# Reshaping a minibinder against a DUF2513 domain-containing protein

The target is a DUF2513 domain-containing protein, and the starting design is a helical minibinder of 75 residues. All structures and binding effects described here are inferred by computation, not observed.

Target sequence: MSINKTLVMQILTVLSEQTPKRVSVERLGLCDQQTLAKHLMYMAHEDLIDNDADEVVGLDTSGEISHFESCGITSLGISYIGRDDGIHKELHAVNISLDVNELRQLLLDNVAANAEPDQKQKLTNAIASLSRETLVEVCKELIVKGLTAGTVLTWLRNFIP

Starting binder: SAVMSETEYRLNGFLIRTLERAVEQIGDDSPSVRELRRSARELAEAYDARDYEEMRRLGKRVEEQIERVAAERAQ

This is the structural model for those sequences.
């Protein structure tokens, strides 16, 4: 199960609105218990919420989920909302029609023309395997950070390890 | 160098077109949003003119303006 970024943002938004009061996220009814447990452990591990990753989800003696701690947001969690909310919400909110296949091909063309010979195959394979969702995020990052043409391949190398 | 490869040019064109569509669809007309829209048009003009130095300068301005609009709307 992968981490659902929309769910993370929903949880953090609620926590930020209620701070400094802690919130029972389970009572929000956003998802099933297994999904919630994975997300809260991830968010605690990333220091986005003020909980210990080992304790935010309680297990009974059979290993089944028994309870969740109430959660609070950290300063890093607040910064996380601000970073993602600004640029990504503006682009997402206006429902940008994005031709991800055109973007993929443009990136592949840039790699073929401009990448160092020993990097071409690695970057080509990586770009070819990017999901539609990842390509949308790449586009948003490139608009924000990559309009300076000299950094596209350097940024791409670091984004796709 | 001052010359942009054709593959870079096409990629930047795609990004600038995407930017223009996004900023035109922002639902408010605040001074900061109006400034951002103006900068996006100037960037598209520099792109059409292949004025790569101006594109870099305007791209940095656009980045800063996007951050400002985002911060204002987060309040």
């Amino acid at each position: 199960m992968s981490i659902n970024k929309t769910l993370v943002m929903q949880i953090l938004t609620v926590l930020s609105e209620q701070t400094p009061k802690r919130v029972s996220v389970e009572r929000l009814g956003l998802c099933d218990q297994q999904t919630l447990a994975k997300h809260l452990m991830y968010m605690a591990h990333e220091d986005l919420i003020d909980n210990d990753a080992d304790e935010v989800v309680g297990l009974d003696t059979s290993g089944e989920i028994s309870h969740f701690e109430s959660c609070g947001i950290t300063s890093l969690g607040i910064s996380y909302i601000g970073r993602d909310d600004g640029i990504h919400k503006e682009l997402h909110a206006v429902n940008i029609s994005l031709d991800v296949n055109e973007l993929r091909q443009l990136l592949l063309d840039n790699v073929a023309a401009n990448a160092e010979p020993d990097q071409k195959q690695k970057l080509t394979n990586a770009i070819a395997s990017l999901s539609r969702e990842t390509l949308v995020e790449v586009c948003k990052e490139l608009i924000v950070k990559g309009l300076t043409a000299g950094t596209v391949l350097t940024w791409l190398r670091n984004f796709i390890p | 160098s001052a010359v942009m490869s054709e593959t870079e040019y096409r990629l930047n064109g795609f990004l600038i077109r995407t930017l223009e569509r996004a900023v035109e669809q922002i639902g408010d007309d605040s001074p900061s949003v109006r400034e951002l829209r103006r900068s996006a048009r100037e960037l598209a003009e520099a792109y059409d003119a292949r004025d790569y130095e101006e594109m870099r300068r305007l791209g940095k301005r656009v980045e800063e303006q996007i951050e400002r609009v985002a911060a204002e709307r987060a309040q």

Binder helix 1 makes most of the contacts. Its L11, F14, L15, T18, L19 and A22 lie along a hydrophobic target surface that includes L91, L98, L103, L106 and I143, while its R10 and R17 form salt bridges with target D109 and E102. Helix 3 adds contacts with target I87 and V144.

Each variant carries substitutions in the binder and is compared with the reference, the best design up to that point.

## The start of helix 1 and the flank of helix 3

The first variant combines E8D, R56V and E67F. E8 grazes target N110 and N114, R56 grazes target T148, and E67 grazes target V144. The binder with these substitutions is predicted to match the reference. D8 hydrogen-bonds to target N110 and F67 rests against target R83, while V56 makes no lasting contact. These new contacts bring no evident net benefit, and the starting design stays.

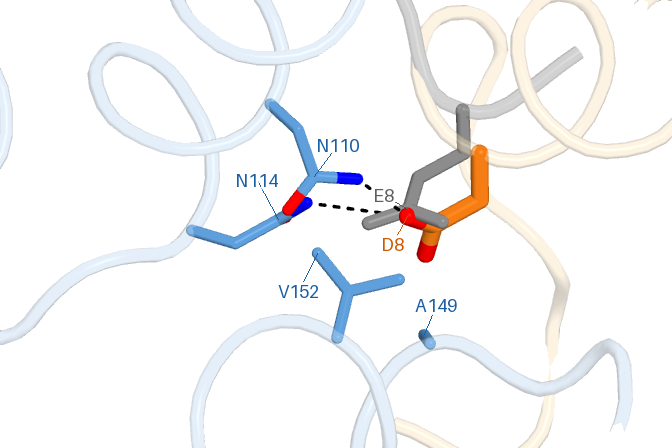
E8D near target N110 and N114, with the old side chain gray, the new one orange and target residues blue. Only one of the repeated predictions is pictured each time, with dashes for its possible hydrogen bonds; only those that persist from model to model count as bonds in the text.

Next come T7A, R56H and E63Q. T7 touches target D109, N110 and A113 and hydrogen-bonds to N110 and N114; R56 brushes target T148, and E63 lies against target V144. With these in place, the binder is predicted to outperform the reference. A7 keeps the backbone hydrogen bond to target N110, H56 remains marginal, and Q63 adds contact with target K145, including a hydrogen bond to its backbone. A neutral amide may suit that spot better than an acid, but no substitution is isolated. All three carry forward.

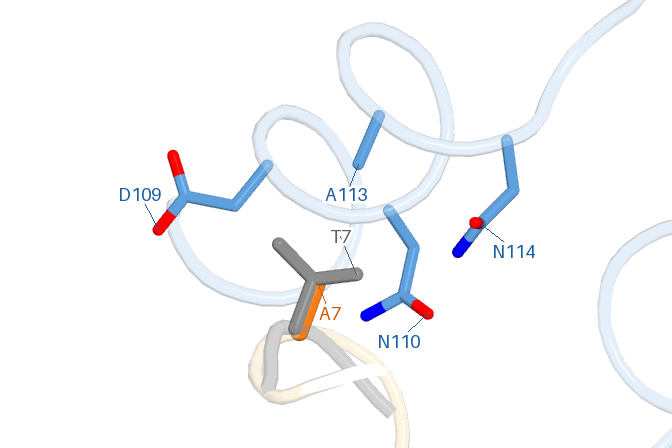
T7A beside target D109, N110, A113 and N114.

## Helix 1 along the hydrophobic surface

F14K, T18W and I66M arrive together. F14 nestles among target L98, E102, L103 and L106, T18 touches target I143, and I66 touches target I87. Against the reference, this variant loses heavily on predicted affinity. It cannot be placed reliably on the target. A charge among leucines or a bulky ring at position 18 could each be responsible.

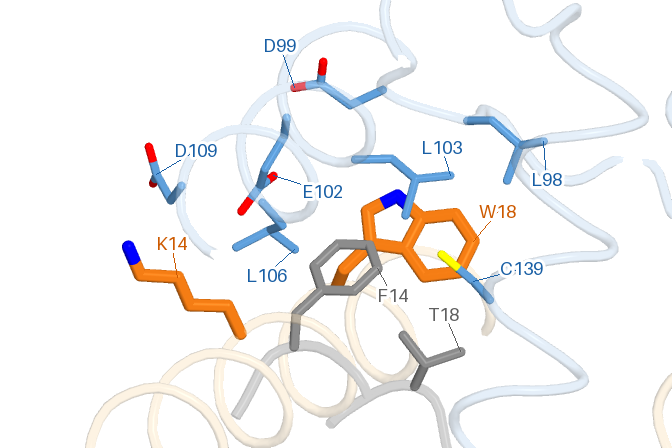
F14K and T18W with target L98, E102, L103, L106 and C139.

A22I changes a small residue that, in the reference, touches only target V94. Carrying A22I, the binder forms a stronger modelled interaction than the reference does. I22 reaches target E90 and L91 as well as V94, and binder R21 gains contact with target V94 and a hydrogen bond to S97. The larger hydrophobic side chain probably fills space that alanine leaves open. A22I joins the reference.

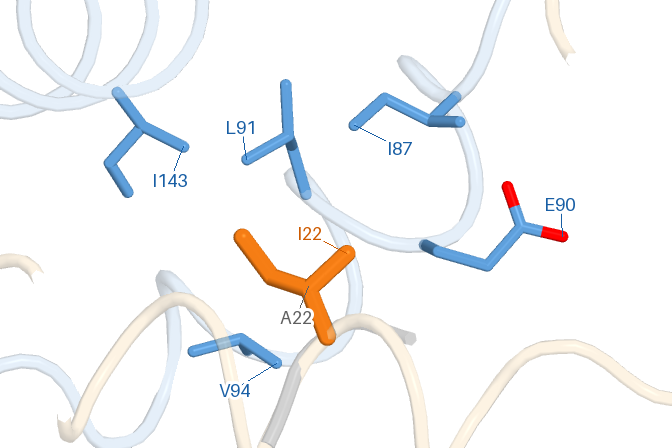
A22I beside target E90, L91 and V94.

F14Y adds a hydroxyl to the ring that sits among target L98, E102, L103 and L106. Its predicted standing is about level with the reference. Y14 hydrogen-bonds to the backbone of target D99 but gives up L98, and binder R21 slips off target V94. The gain and losses may cancel, and F14 stays in the reference.

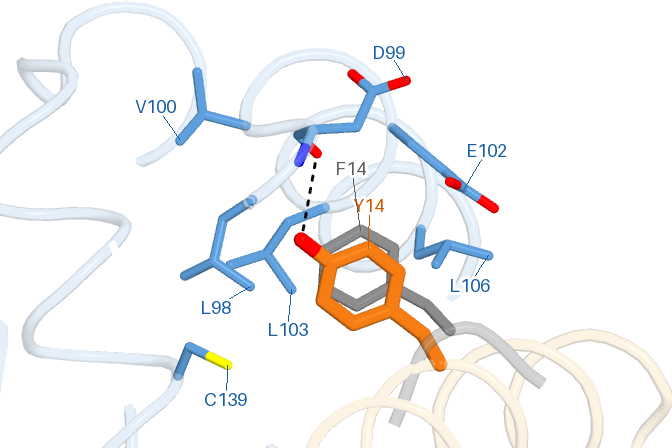
F14Y among target L98, D99, E102, L103 and L106.

Another variant carries S5Y, F14W and K60L. S5 hydrogen-bonds to target N114, F14 occupies its leucine-lined site, and K60 has no regular partner. The model says this set greatly weakens the interface. Y5 loses the hydrogen bond, and L60 meets target T148. W14 hydrogen-bonds to target E102 and reaches C139 but leaves L98, while binder A7, E8 and R21 each lose a contact. The larger ring may nudge the helix out of place, although the lost bond at position 5 could also matter.

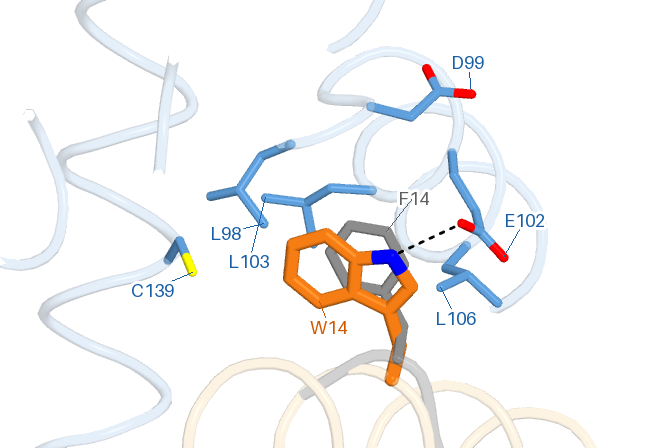
F14W among target L98, E102, L103, L106 and C139.

R10N, L11I and F14H alter neighbors on helix 1. R10 pairs with target D109, L11 touches target L106 and V152, and F14 also leans on L106. The binder with this trio is predicted to fall far short of the reference. No dependable bound arrangement emerges. Removing a salt bridge, reshaping a leucine and making the ring more polar are all plausible costs.

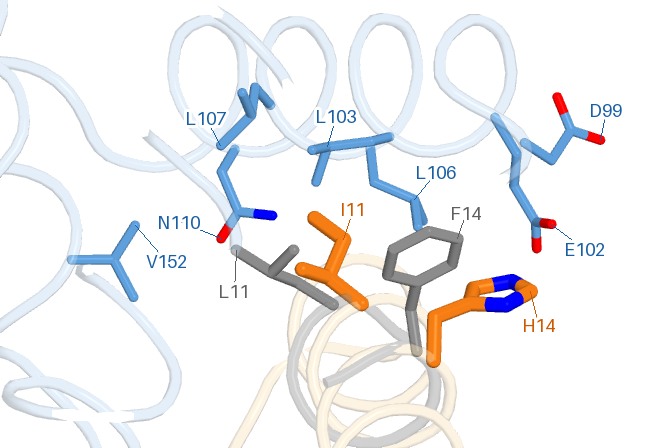
F14H and L11I near target L103, L106 and V152, with the variant laid onto the earlier design's pose.

L15F enlarges a residue that lies against target L142, I143 and L147. With L15F in place, the binder is expected to underperform the reference. F15 keeps those neighbors and adds target L103 and C139, so the contacts alone do not explain the loss. A rigid ring may fit less comfortably than leucine: touching more of the target need not mean fitting it better.

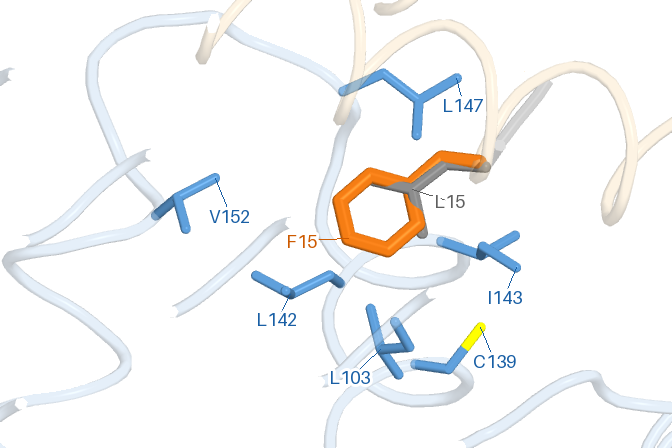
L15F among target L103, C139, L142, I143 and L147.

R10W, T18S and I22F span much of helix 1. R10 bridges to target D109, T18 touches target I143, and I22 meets target E90, L91 and V94. Against the reference, this variant loses by a wide margin on computed affinity. Its position on the target is uncertain. The missing charge, the lost methyl group at 18 or crowding at 22 might each contribute.

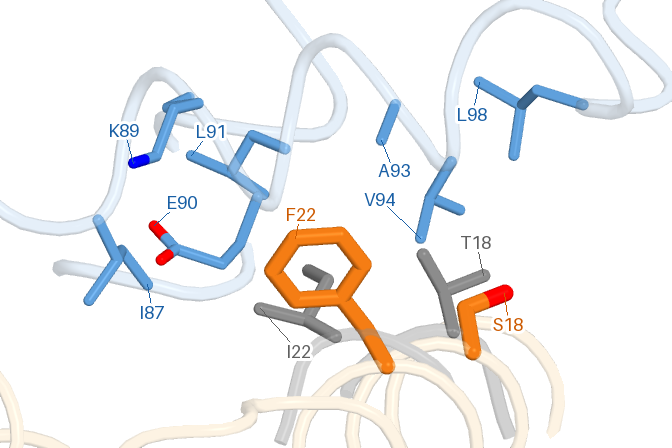
I22F and T18S near target E90, L91, V94 and L98, with the variant laid onto the earlier design's pose.

## The binder's ends and the middle of helix 1

A7P, E8R and R73N touch both ends of the chain. A7 and E8 make backbone hydrogen bonds with target N110. R73 pairs with target E90 and hydrogen-bonds to the backbone of G86, though it also sits near the like-charged K89. Carrying these substitutions, the binder is predicted to interact far more weakly than the reference. The model finds no trustworthy placement. Proline may disturb the backbone beside target N110, and the other substitutions reverse or remove a charge.

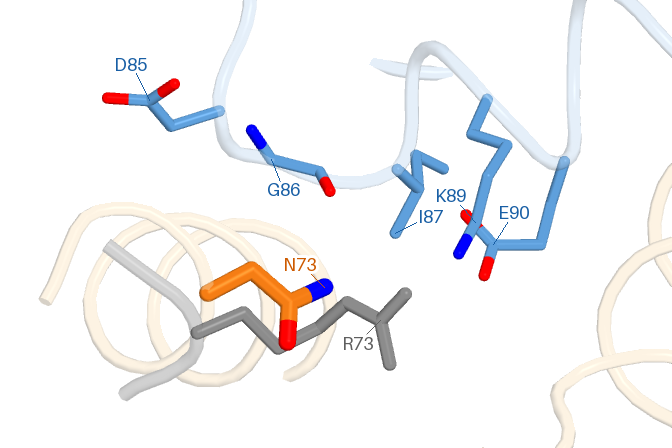
R73N near target G86, K89 and E90, with the variant laid onto the earlier design's pose.

The next set is M4E, F14L and V62F. M4 touches target A149, F14 lies among the target's leucines, and V62 skims target L147. Its predicted standing is far below the reference. Neither E4 nor F62 holds a target contact. L14 keeps the leucines but loses target E102, and binder R21 lets go of target V94 and S97. Leucine may underfill the site, but the other substitutions could equally be at fault.

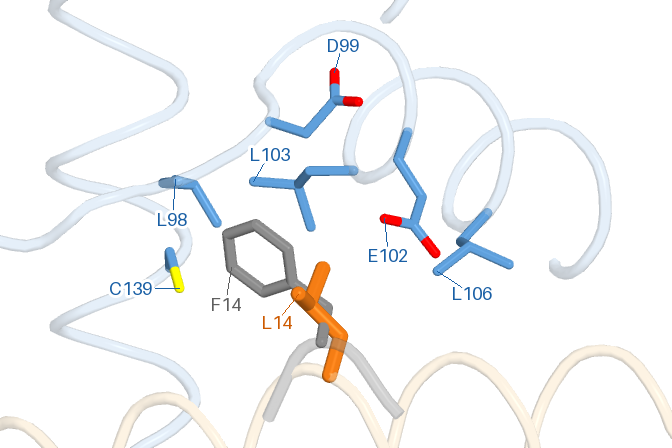
F14L among target L98, E102, L103 and L106.

F14V, L15R and R21F follow. F14 and L15 cover the target's hydrophobic surface from L98 to L147, while R21 touches target V94 and hydrogen-bonds to S97. The model says these substitutions severely weaken the interface. It offers no credible bound structure. Arginine at 15 would bring a charge among nonpolar side chains, a likely penalty, and valine at 14 would cover much less surface.

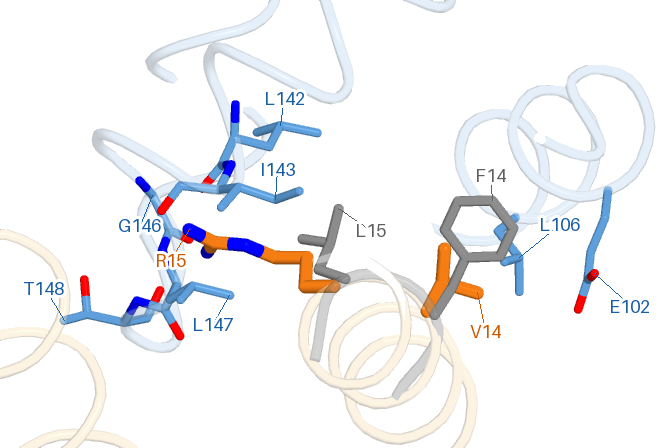
L15R and F14V near target L106, L142, I143 and L147, with the variant laid onto the earlier design's pose.

F14Y returns with L15V and I16V. F14 sits by target L103 and L106, L15 meets target L142, I143 and L147, and I16 only brushes L147. The binder with this set is predicted to underperform the reference. Y14 again bonds to the backbone of target D99, and both valines keep their predecessors' neighbors. Since F14Y alone is about neutral, the shortened side chains are the likelier cause, perhaps through a looser fit at 15.

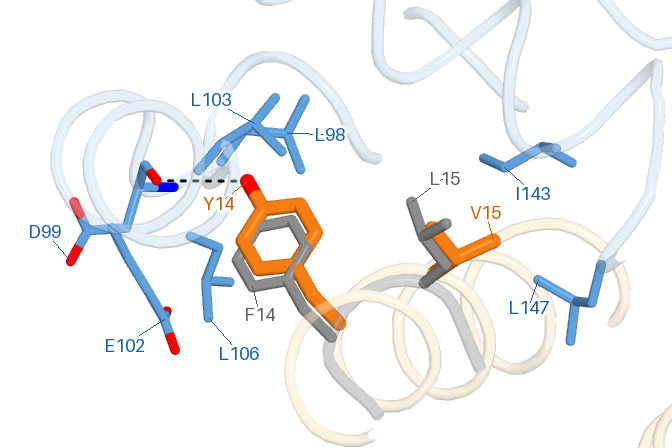
F14Y and L15V with target D99, L103, L106, I143 and L147.

## The target's G146–A149 loop and the surface around I87

N12Y and A70P now accompany F14Y. N12 makes only glancing contact with target L147, as A70 does with target G86, and F14 sits in its usual site. With these in place, the binder is predicted to outperform the reference. Y12 lies against target L147 and hydrogen-bonds to the backbone of G146, T148 and A149. Y14 bonds to target D99, and P70 touches target D85. The binder also shifts, bringing I22 onto target I96 and taking Q63 off target K145.

Tyrosine at 12 plausibly helps by offering both a ring for the leucine and a hydroxyl for the exposed loop backbone, although its share cannot be separated from the others. All three substitutions carry forward.

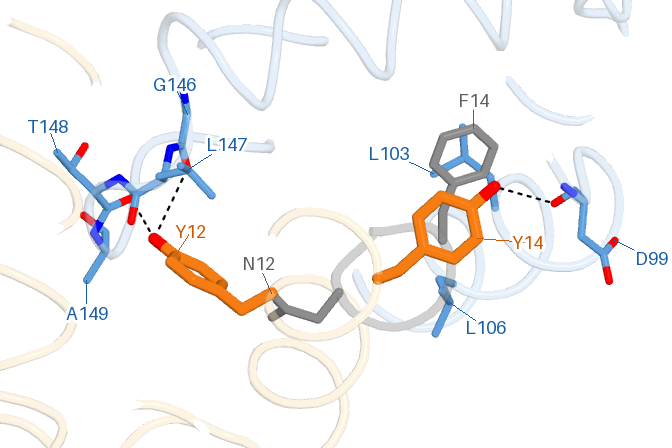
F14Y and N12Y with target D99, L103, L106 and the G146–A149 loop.

P31G alters a helix 2 residue with no persistent target contact. Against the reference, the P31G variant ties on predicted affinity. G31 is equally remote from the target, which probably explains the indifference. P31 stays.

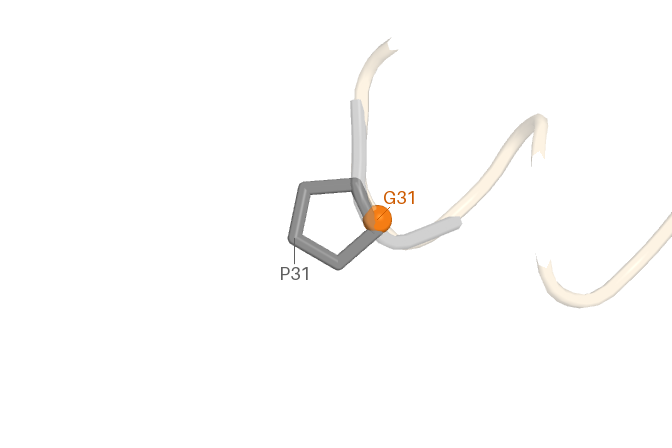
P31G, with the old binder laid onto the new pose and no target residue close enough to draw.

A7I is combined with the reversions Y12N and P70A. A7 sits against target N110, Y12 holds the target's G146–A149 loop, and P70 touches target D85. Carrying this set, the binder forms a weaker modelled interaction than the reference. I7 adds target D109 and A70 meets target G86 and I87, but N12 loses the loop hydrogen bonds, and binder E8, I26 and S32 lose contacts too. This fits a useful role for Y12 without isolating it.

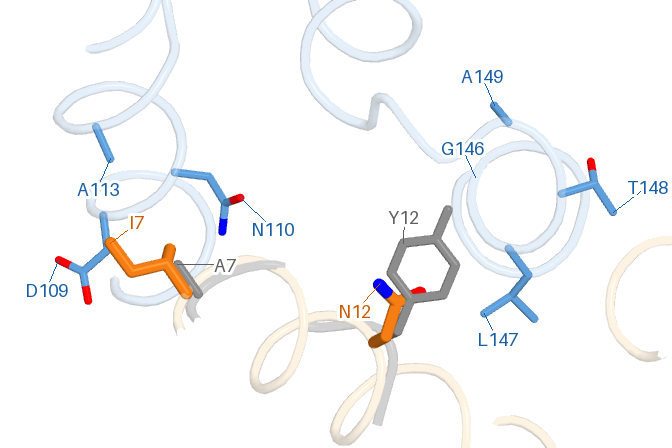
Y12N and A7I with the target's G146–A149 loop, D109 and N110.

V33G removes a helix 2 side chain that rests on target I87. Its predicted standing is roughly equal to the reference. G33 scarcely reaches I87, while binder Q25 gains a hydrogen bond to the backbone of target N95. The valine contact may be minor, or its loss may be offset. V33 stays.

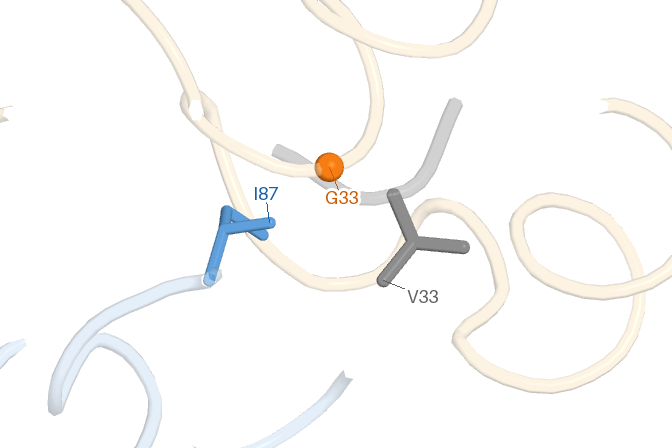
V33G beside target I87.

R10Y, Q63L and E67N replace polar residues on helices 1 and 3. R10 pairs with target D109, Q63 lightly touches target V144, K145 and T148, and E67 lies against V144. The model says this set weakens the interface. L63 settles against target V144 and K145, but Y10 and N67 make only fleeting contacts, and binder E8, S32 and P70 each lose one. The missing salt bridge is a plausible cause, though it is not tested alone.

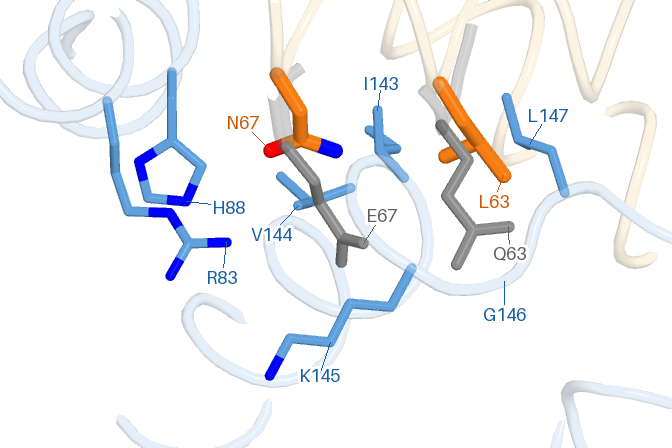
E67N and Q63L near target R83, H88, V144 and K145.

## The whole interface

The best design carries T7A, N12Y, F14Y, A22I, R56H, E63Q and A70P. It is predicted to bind far better than the starting design, and its interface is modelled with confidence.

Final binder: SAVMSEAEYRLYGYLIRTLERIVEQIGDDSPSVRELRRSARELAEAYDARDYEEMHRLGKRVQEQIERVPAERAQ

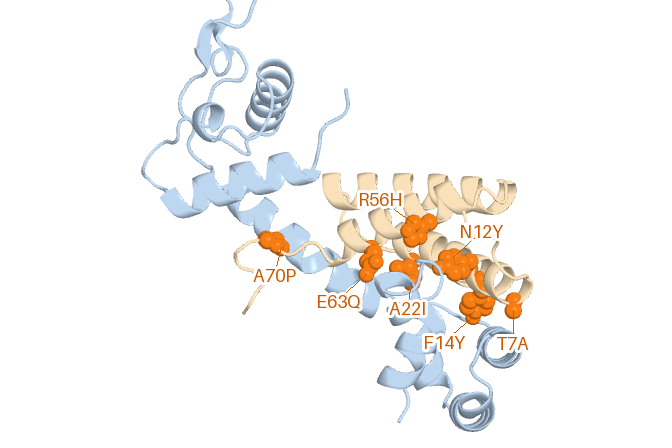
The final complex, with the target pale blue, the binder pale orange and the side chains that differ from the start as orange spheres.

## What this target wants from a binder

The predictions favor a helix that lays well-fitted hydrophobic side chains, at binder positions 11, 14, 15, 18, 19 and 22, along the target's nonpolar surface. The clearest evidence comes from single substitutions: isoleucine is preferred to alanine at 22, leucine is preferred to phenylalanine at 15, and phenylalanine and tyrosine serve about equally at 14.

Around this core, the favored design has tyrosine at 12 to engage the backbone of the target's G146–A149 loop, and arginines at 10 and 17 to pair with target D109 and E102. Binder I66 covers target I87, H88, L91 and V144. A7, H56, Q63 and P70 belong to improving sets, but their individual value is unknown. Positions 31 and 33 tolerate glycine.

The predictions discourage charges at 14 or 15, residues other than phenylalanine or tyrosine at 14, shortening L15 and removing R10, although each of these warnings rests on combined substitutions. Added bulk appears to pay only where the target leaves room for it.